Researcher: The target is the phosphoserine phosphatase RsbU N-terminal domain-containing protein from Actinomycetes.

Target sequence: MTDEGVRRNYRAAFLRYLARHEEGALHAAYEIGRAGLEAGLGLLQLVQVHHDVLIEVLQDTPADEVPAVAAAASDFLLEVLSSYDMVQRGFRTDG

Starting nanobody, numbered sequentially along the chain: EVQLVESGGGVVQPGGSLRLSCAASGFTFSRVAMYWYRQAAGIERELIASITGGGTTPYVDSVKGRFTISRDNSENTMYLQMNSLRAEDTGLYYCARLNLRRALANLDNENAWYYWGQGTLVTVSS

Co-folded model of the target and the binder:
């Protein structure tokens, strides 16, 4: 998986979550974290992707919507990072 | 209103070089993430490179090491330097910037997410 491929997938999933605010869309966030971990992606690289995507989105976000977008972004990132927490604790969902 | 205008395309032999430009207007250009896509005949548009607000320049594997994206905020212009060109690089090259409202309304069609330029044609042939 290329750095652009990871970034593209992250952006797509984050936009889905912003538009839908569904529990199912947060499952995509978890899967991104898991796929990144399995591909050997560093945690800092993933957080940098989040940062870049969030800044891009906020630059085109109306000012009165910024607090809601920031809150959604925080929830999304926590879900992405949960995969790394699960592996660190010795849990693996794929076996 | 957001406008993007690509230029610099042309006909070049394999192994040659071209520099594409994307002139931007209608928005504060600095620190806005920008993208280069290309489209070969009969194929959907393909993301090839981006430059983030923080200046990181990720590339897809097929162009990494051969293409260099950059920006000049004083000229409101993004560039794509293309070296070691191959026949497979032939296509229309587009620059793009996120249109959030369109992206949220068209989640399943990534090509609908962006403001696009008109494209500039690159032909790599013997």
């Amino acid at each position: 998986m290329t750095d652009e491929g990871v970034r593209r997938n992250y952006r797509a999933a984050f936009l889905r979550y912003l538009a839908r605010h569904e529990e199912g869309a947060l499952h995509a966030a978890y899967e991104i974290g898991r796929a990144g971990l399995e591909a050997g992606l560093g945690l800092l690289q993933l957080v940098q992707v989040h940062h870049d995507v969030l800044i891009e989105v906020l630059q085109d976000t109306p000012a009165d919507e910024v607090p809601a977008v920031a809150a959604a972004a925080s929830d999304f990132l926590l879900e992405v990072l949960s995969s790394y927490d699960m592996v660190q604790r010795g849990f693996r969902t794929d076996g | 209103e957001v406008q993007l205008v690509e230029s610099g395309g042309g006909v070049v032999q394999p192994g040659g070089s071209l520099r594409l430009s994307c002139a931007a207007s209608g928005f504060t250009f600095s620190r806005v993430a920008m993208y280069w896509y290309r489209q070969a005949a009969g194929i959907e548009r393909e993301l090839i490179a981006s430059i983030t607000g923080g200046g990181t320049t990720p590339y897809v594997d097929s162009v990494k090491g051969r293409f260099t994206i950059s920006r000049d905020n004083s000229e409101n212009t993004m560039y794509l330097q293309m070296n070691s060109l191959r026949a497979e690089d032939t296509g229309l090259y587009y620059c793009a910037r996120l249109n959030l409202r369109r992206a949220l309304a068209n989640l399943d069609n990534e090509n609908a997410w962006y403001y696009w330029g008109q494209g500039t044609l690159v032909t790599v042939s013997s």

Modeller: All the structures and effects here are computed predictions, untested by experiment.

Researcher: What does Y35L, in the binder's CDR1, do?

Modeller: The starting design has no reliable placement on the target, so its contacts are unknown. The mutation is predicted to be damaging. The variant's placement is also uncertain, leaving open whether the lost ring or hydroxyl matters.

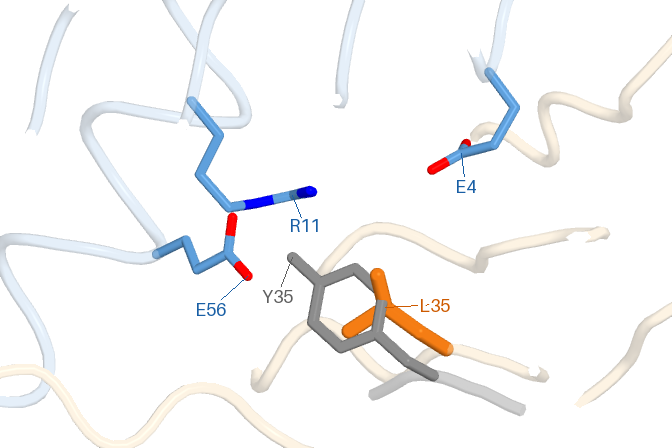
Y35L near target E4, R11 and E56, with the old side chain gray, the new one orange and target residues blue. Throughout, dashed lines are the polar contacts of just the one model drawn; the text counts only contacts that most of the models share.

Researcher: And S50N, which puts an amide in place of a CDR2 hydroxyl?

Modeller: Predicted affinity is lower than the parent's. Both residues are polar, and there are no trustworthy contacts to explain the difference.

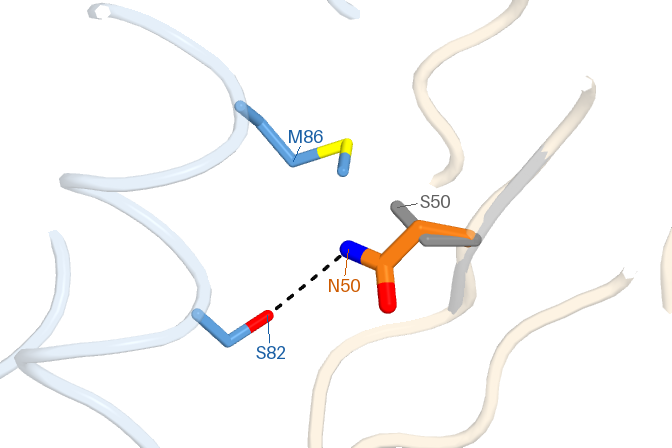
S50N near target S82 and M86, with the old binder laid onto the new pose.

Researcher: What about V32N in CDR1?

Modeller: Exchanging this branched hydrophobic residue for a polar one is predicted to be damaging. The binding geometry stays unresolved, and so does the cause.

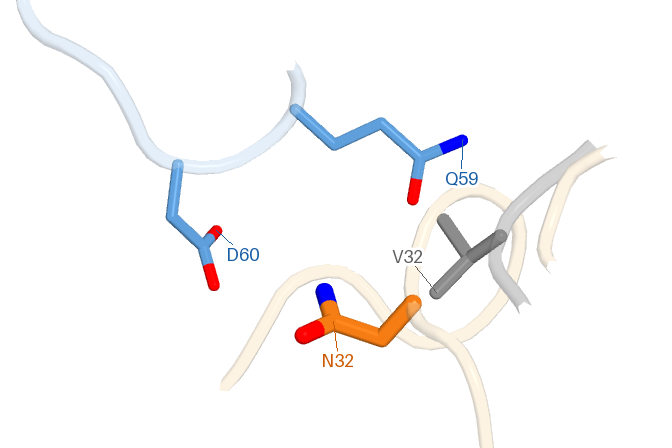
V32N with target Q59 and D60.

Researcher: S50K brings a long, positively charged side chain into CDR2. How does it fare?

Modeller: It has lower predicted affinity. Without a dependable structure, the effects of length and charge cannot be separated.

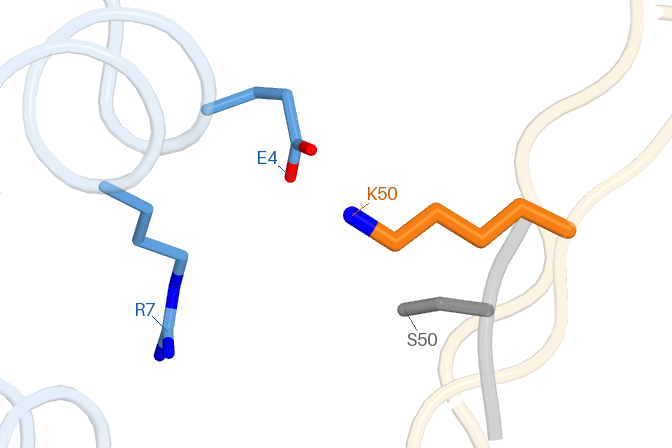
S50K with target E4 and R7.

Researcher: What happens with A33P in CDR1?

Modeller: It is predicted to be damaging. Proline restricts the backbone and removes its amide hydrogen, which might disturb the loop, though no reliable contacts support that inference.

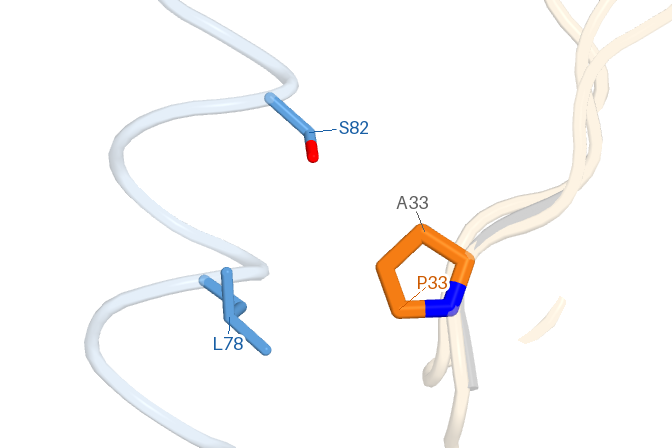
A33P near target L78 and S82, with the old binder laid onto the new pose.

Researcher: E110D shortens an acidic side chain in CDR3. Does that matter?

Modeller: Predicted affinity is lower. The charge is unchanged, so reach may matter, but neither residue can be assigned a partner.

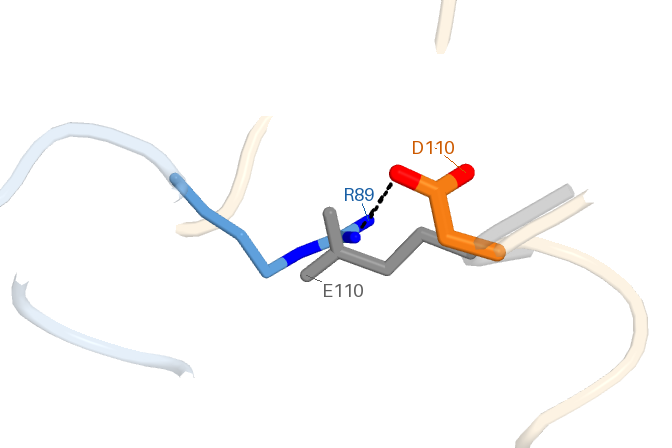
E110D near target R89, with the old binder laid onto the new pose.

Researcher: What if S50G removes that CDR2 side chain altogether?

Modeller: That is predicted to be damaging. Glycine loses the hydroxyl and loosens the backbone, but the complex is too uncertain to implicate either.

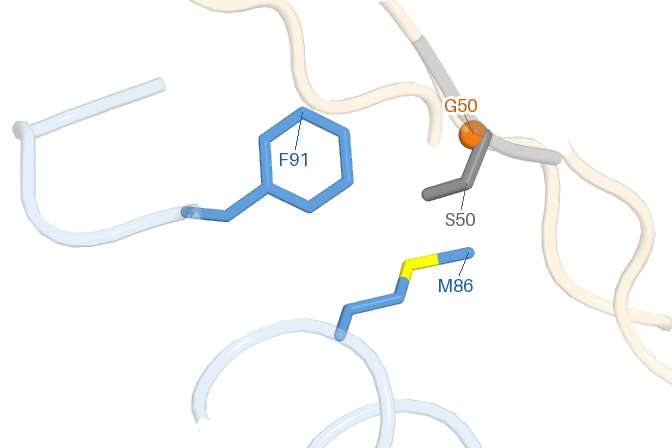
S50G near target M86 and F91, with the old binder laid onto the new pose.

Researcher: And Y114F in CDR3?

Modeller: The variant's predicted affinity is lower. Only the hydroxyl is removed, which suggests a lost hydrogen bond, although the placement remains unsettled.

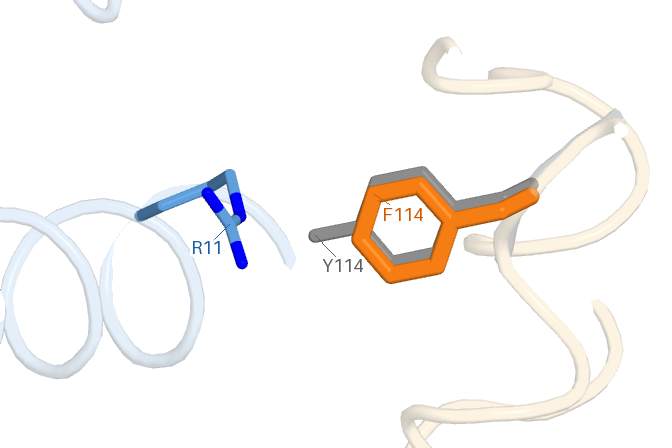
Y114F with target R11.

Researcher: How does V32A, in CDR1, compare with the parent?

Modeller: Valine's contacts are unknown, as the parent is still the starting design. Alanine is predicted to be advantageous and is carried forward. The binder now has a credible placement, with A32 just brushing target Q59. Since asparagine does worse than valine, small size may be what suits this spot.

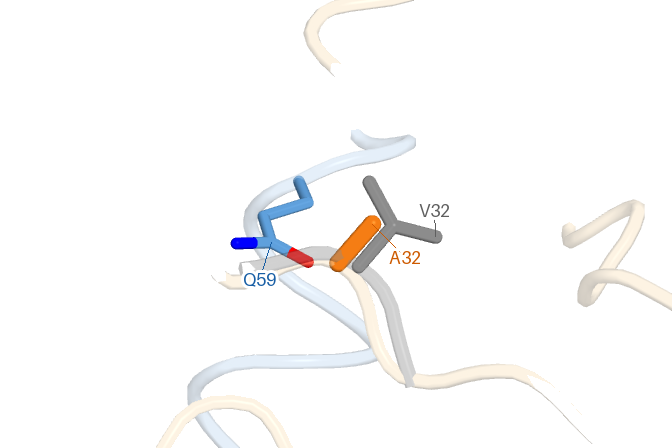
V32A with target Q59.

Researcher: On that new parent, what does T57P do in CDR2?

Modeller: T57 has no consistent contact with the target. Proline is predicted to be severely damaging, and the placement becomes uncertain. The effect is probably indirect, perhaps through the shape of the backbone.

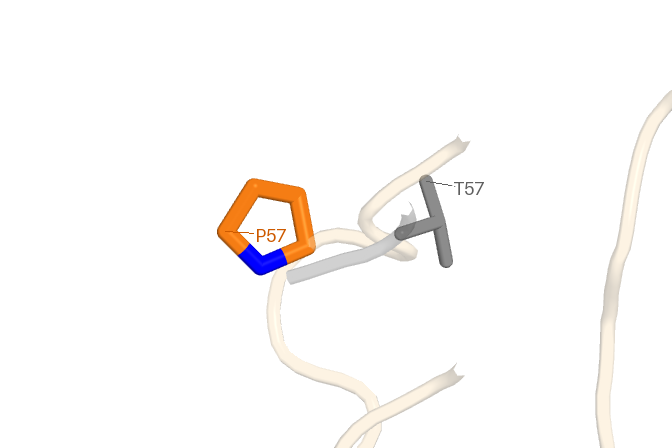
T57P laid onto the earlier design's pose, with no target residue close enough to draw.

Researcher: What about N99H in CDR3?

Modeller: N99 only grazes target D60. Predicted affinity is lower with histidine, whose contacts cannot be assigned. So faint an original contact does little to explain the loss.

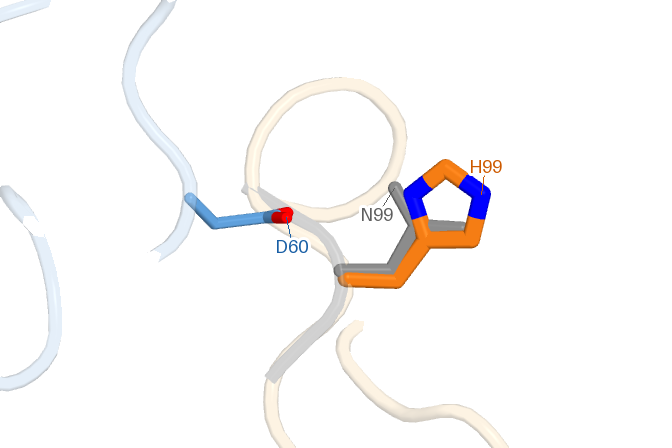
N99H with target D60.

Researcher: And a smaller residue there, N99S?

Modeller: Replacing the same light contact with target D60, serine gives much lower predicted affinity and no dependable pose. With both larger and smaller residues disfavored, asparagine may be supporting the conformation of CDR3.

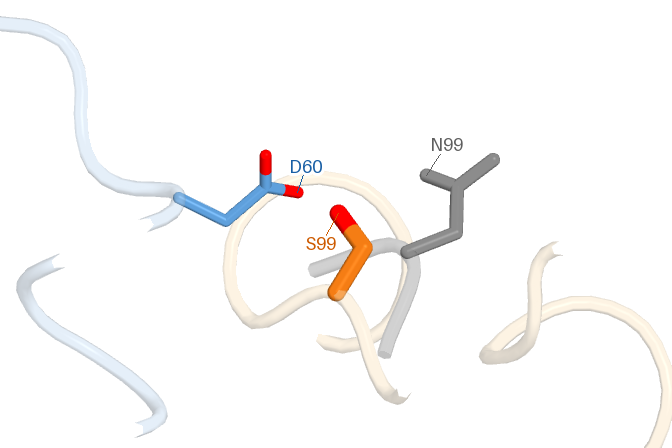
N99S near target D60, laid onto the earlier design's pose.

Researcher: Next door in CDR3, how does L98W fare?

Modeller: L98 rests against target E56 and V57. Tryptophan is predicted to be strongly damaging. Its contacts are uncertain, but its large ring plausibly cannot fit where leucine meets the helix.

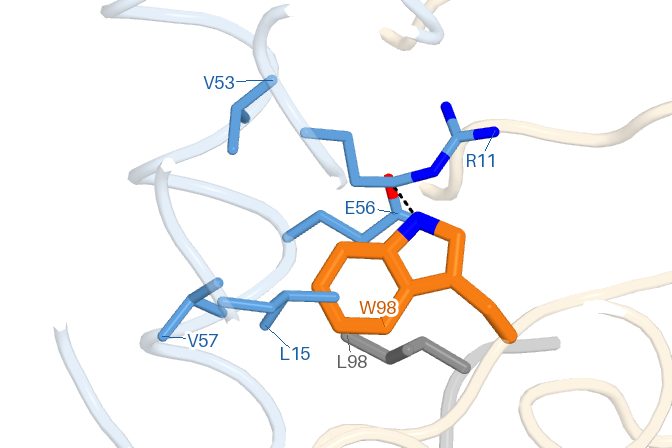
L98W with target R11, L15, V53, E56 and V57.

Researcher: What does A33T do in CDR1?

Modeller: A33 lies against target E56. Predicted affinity is much higher with threonine, and this variant becomes the parent. T33 touches the same residue, so no new partner explains the gain. It may fill the space better, without the backbone restriction of proline.

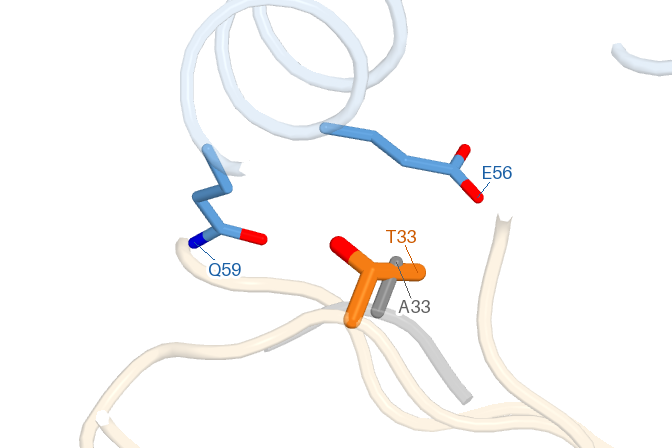
A33T with target E56 and Q59.

Researcher: And R31N, in the same loop?

Modeller: R31 makes a backbone hydrogen bond with target Q59. Asparagine is predicted to be tolerated, with essentially no change, so the parent stays. N31 keeps that bond, suggesting that arginine's charge contributes little.

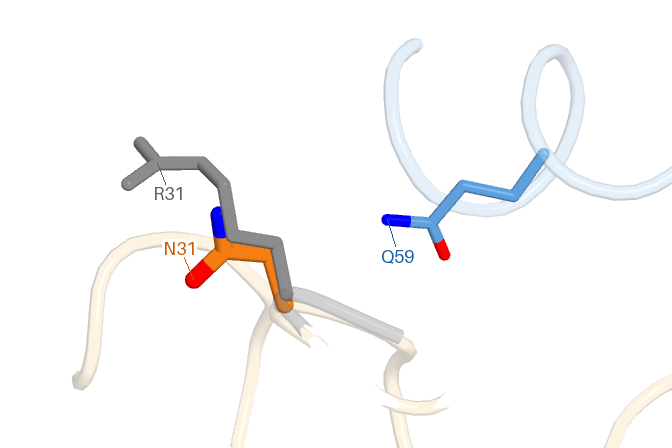
R31N with target Q59.

Researcher: What about L100F in CDR3?

Modeller: L100 nestles against target V57, D60 and T61, with a backbone hydrogen bond to D60. Predicted affinity is far lower with phenylalanine, and the binder can no longer be placed reliably. A rigid ring may be too bulky at this end of the target helix.

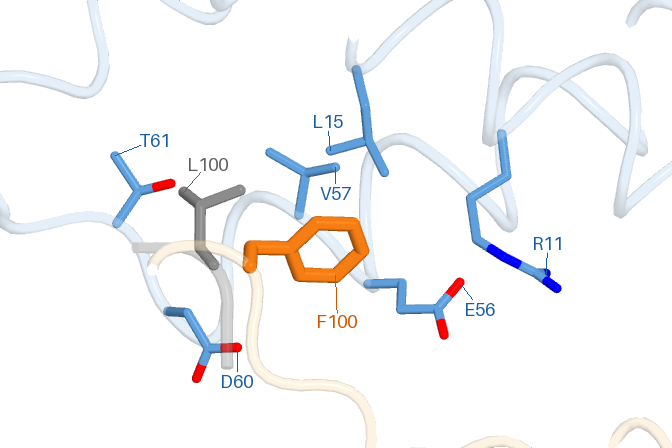
L100F with target R11, L15, E56, V57, D60 and T61.

Researcher: How does R31L, a hydrophobic substitution in CDR1, compare?

Modeller: The parent's R31 has its backbone hydrogen bond to target Q59. Leucine is predicted to be advantageous and is kept. L31 only skims target I55 and Q59, but binder T28 and A32 gain backbone hydrogen bonds to Q59. The benefit may come from how the loop settles, because removing the charge with asparagine makes no difference.

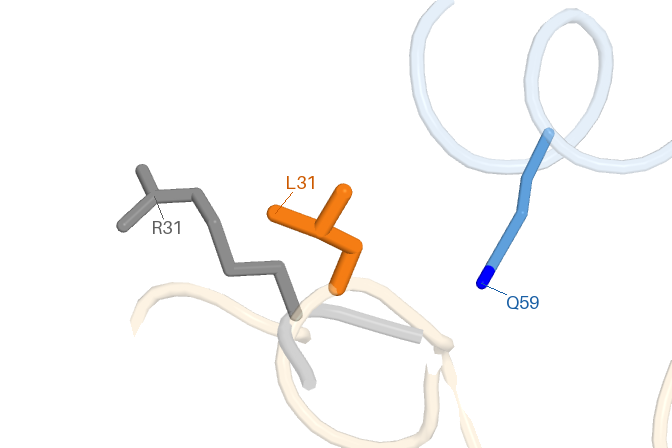
R31L with target Q59.

Researcher: And S50R in CDR2?

Modeller: In this parent, S50 hydrogen-bonds to target E4. Predicted affinity is about the same with arginine, so serine stays. R50 forms a salt bridge with E4 and leans on target R7, bringing like charges together.

Elsewhere, the backbone bonds to target Q59 shift from binder T28 and A32 to L31 and T33, and binder W113 replaces Y35 in packing against target R11. These gains and losses may cancel. The other mutations at position 50 come from a different parent, so they are not directly comparable.

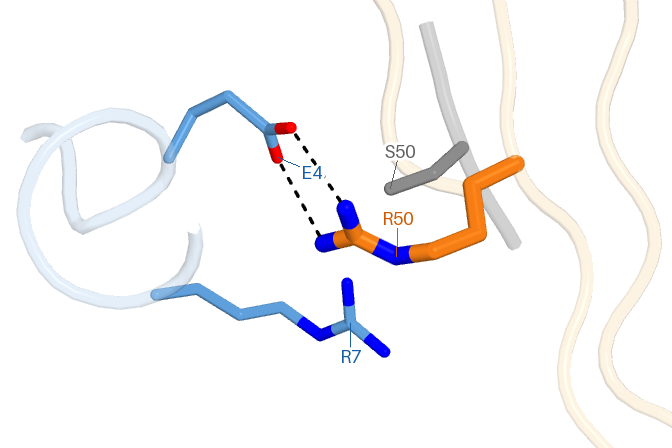
S50R with target E4 and R7.

Researcher: Which design is best overall?

Modeller: The one carrying R31L, V32A and A33T. Its predicted affinity is far higher than the starting design's, and its interface is modelled with moderate confidence.

Its sequence: EVQLVESGGGVVQPGGSLRLSCAASGFTFSLATMYWYRQAAGIERELIASITGGGTTPYVDSVKGRFTISRDNSENTMYLQMNSLRAEDTGLYYCARLNLRRALANLDNENAWYYWGQGTLVTVSS

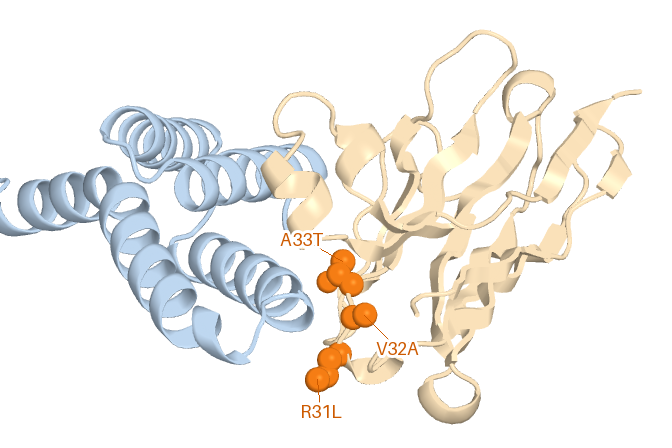
The whole final complex, with the target pale blue, the binder pale orange and side chains that differ from the start as orange spheres.

Researcher: What does this target want from a binder?

Modeller: The predictions favor a CDR1 that fits closely against target E56 and Q59, with leucine at 31, a small alanine at 32 and threonine at 33. Binder T28 and A32 supply backbone hydrogen bonds to Q59.

They also favor complementary charges in CDR3: binder R97 pairs with target D60, D108 with target R16, and E110 with target R8 and R11. Hydroxyl-bearing residues add hydrogen bonds, from binder Y35 to target R11 and E56, Y114 to target R11, and S50 to target E4.

Much of the packing is hydrophobic on the binder's side. L98 and L100 cover the area around target V57, while L104, L107 and W113 gather around target L15. Binder L47 and P58 meet target E4, and T52 meets target D52.

The predictions argue against aromatic bulk at binder positions 98 and 100, proline at 33 or 57, and replacing N99. With less structural support, they also disfavor shortening E110, giving up the tyrosines at 35 and 114, asparagine at 32, and asparagine, lysine or glycine at 50.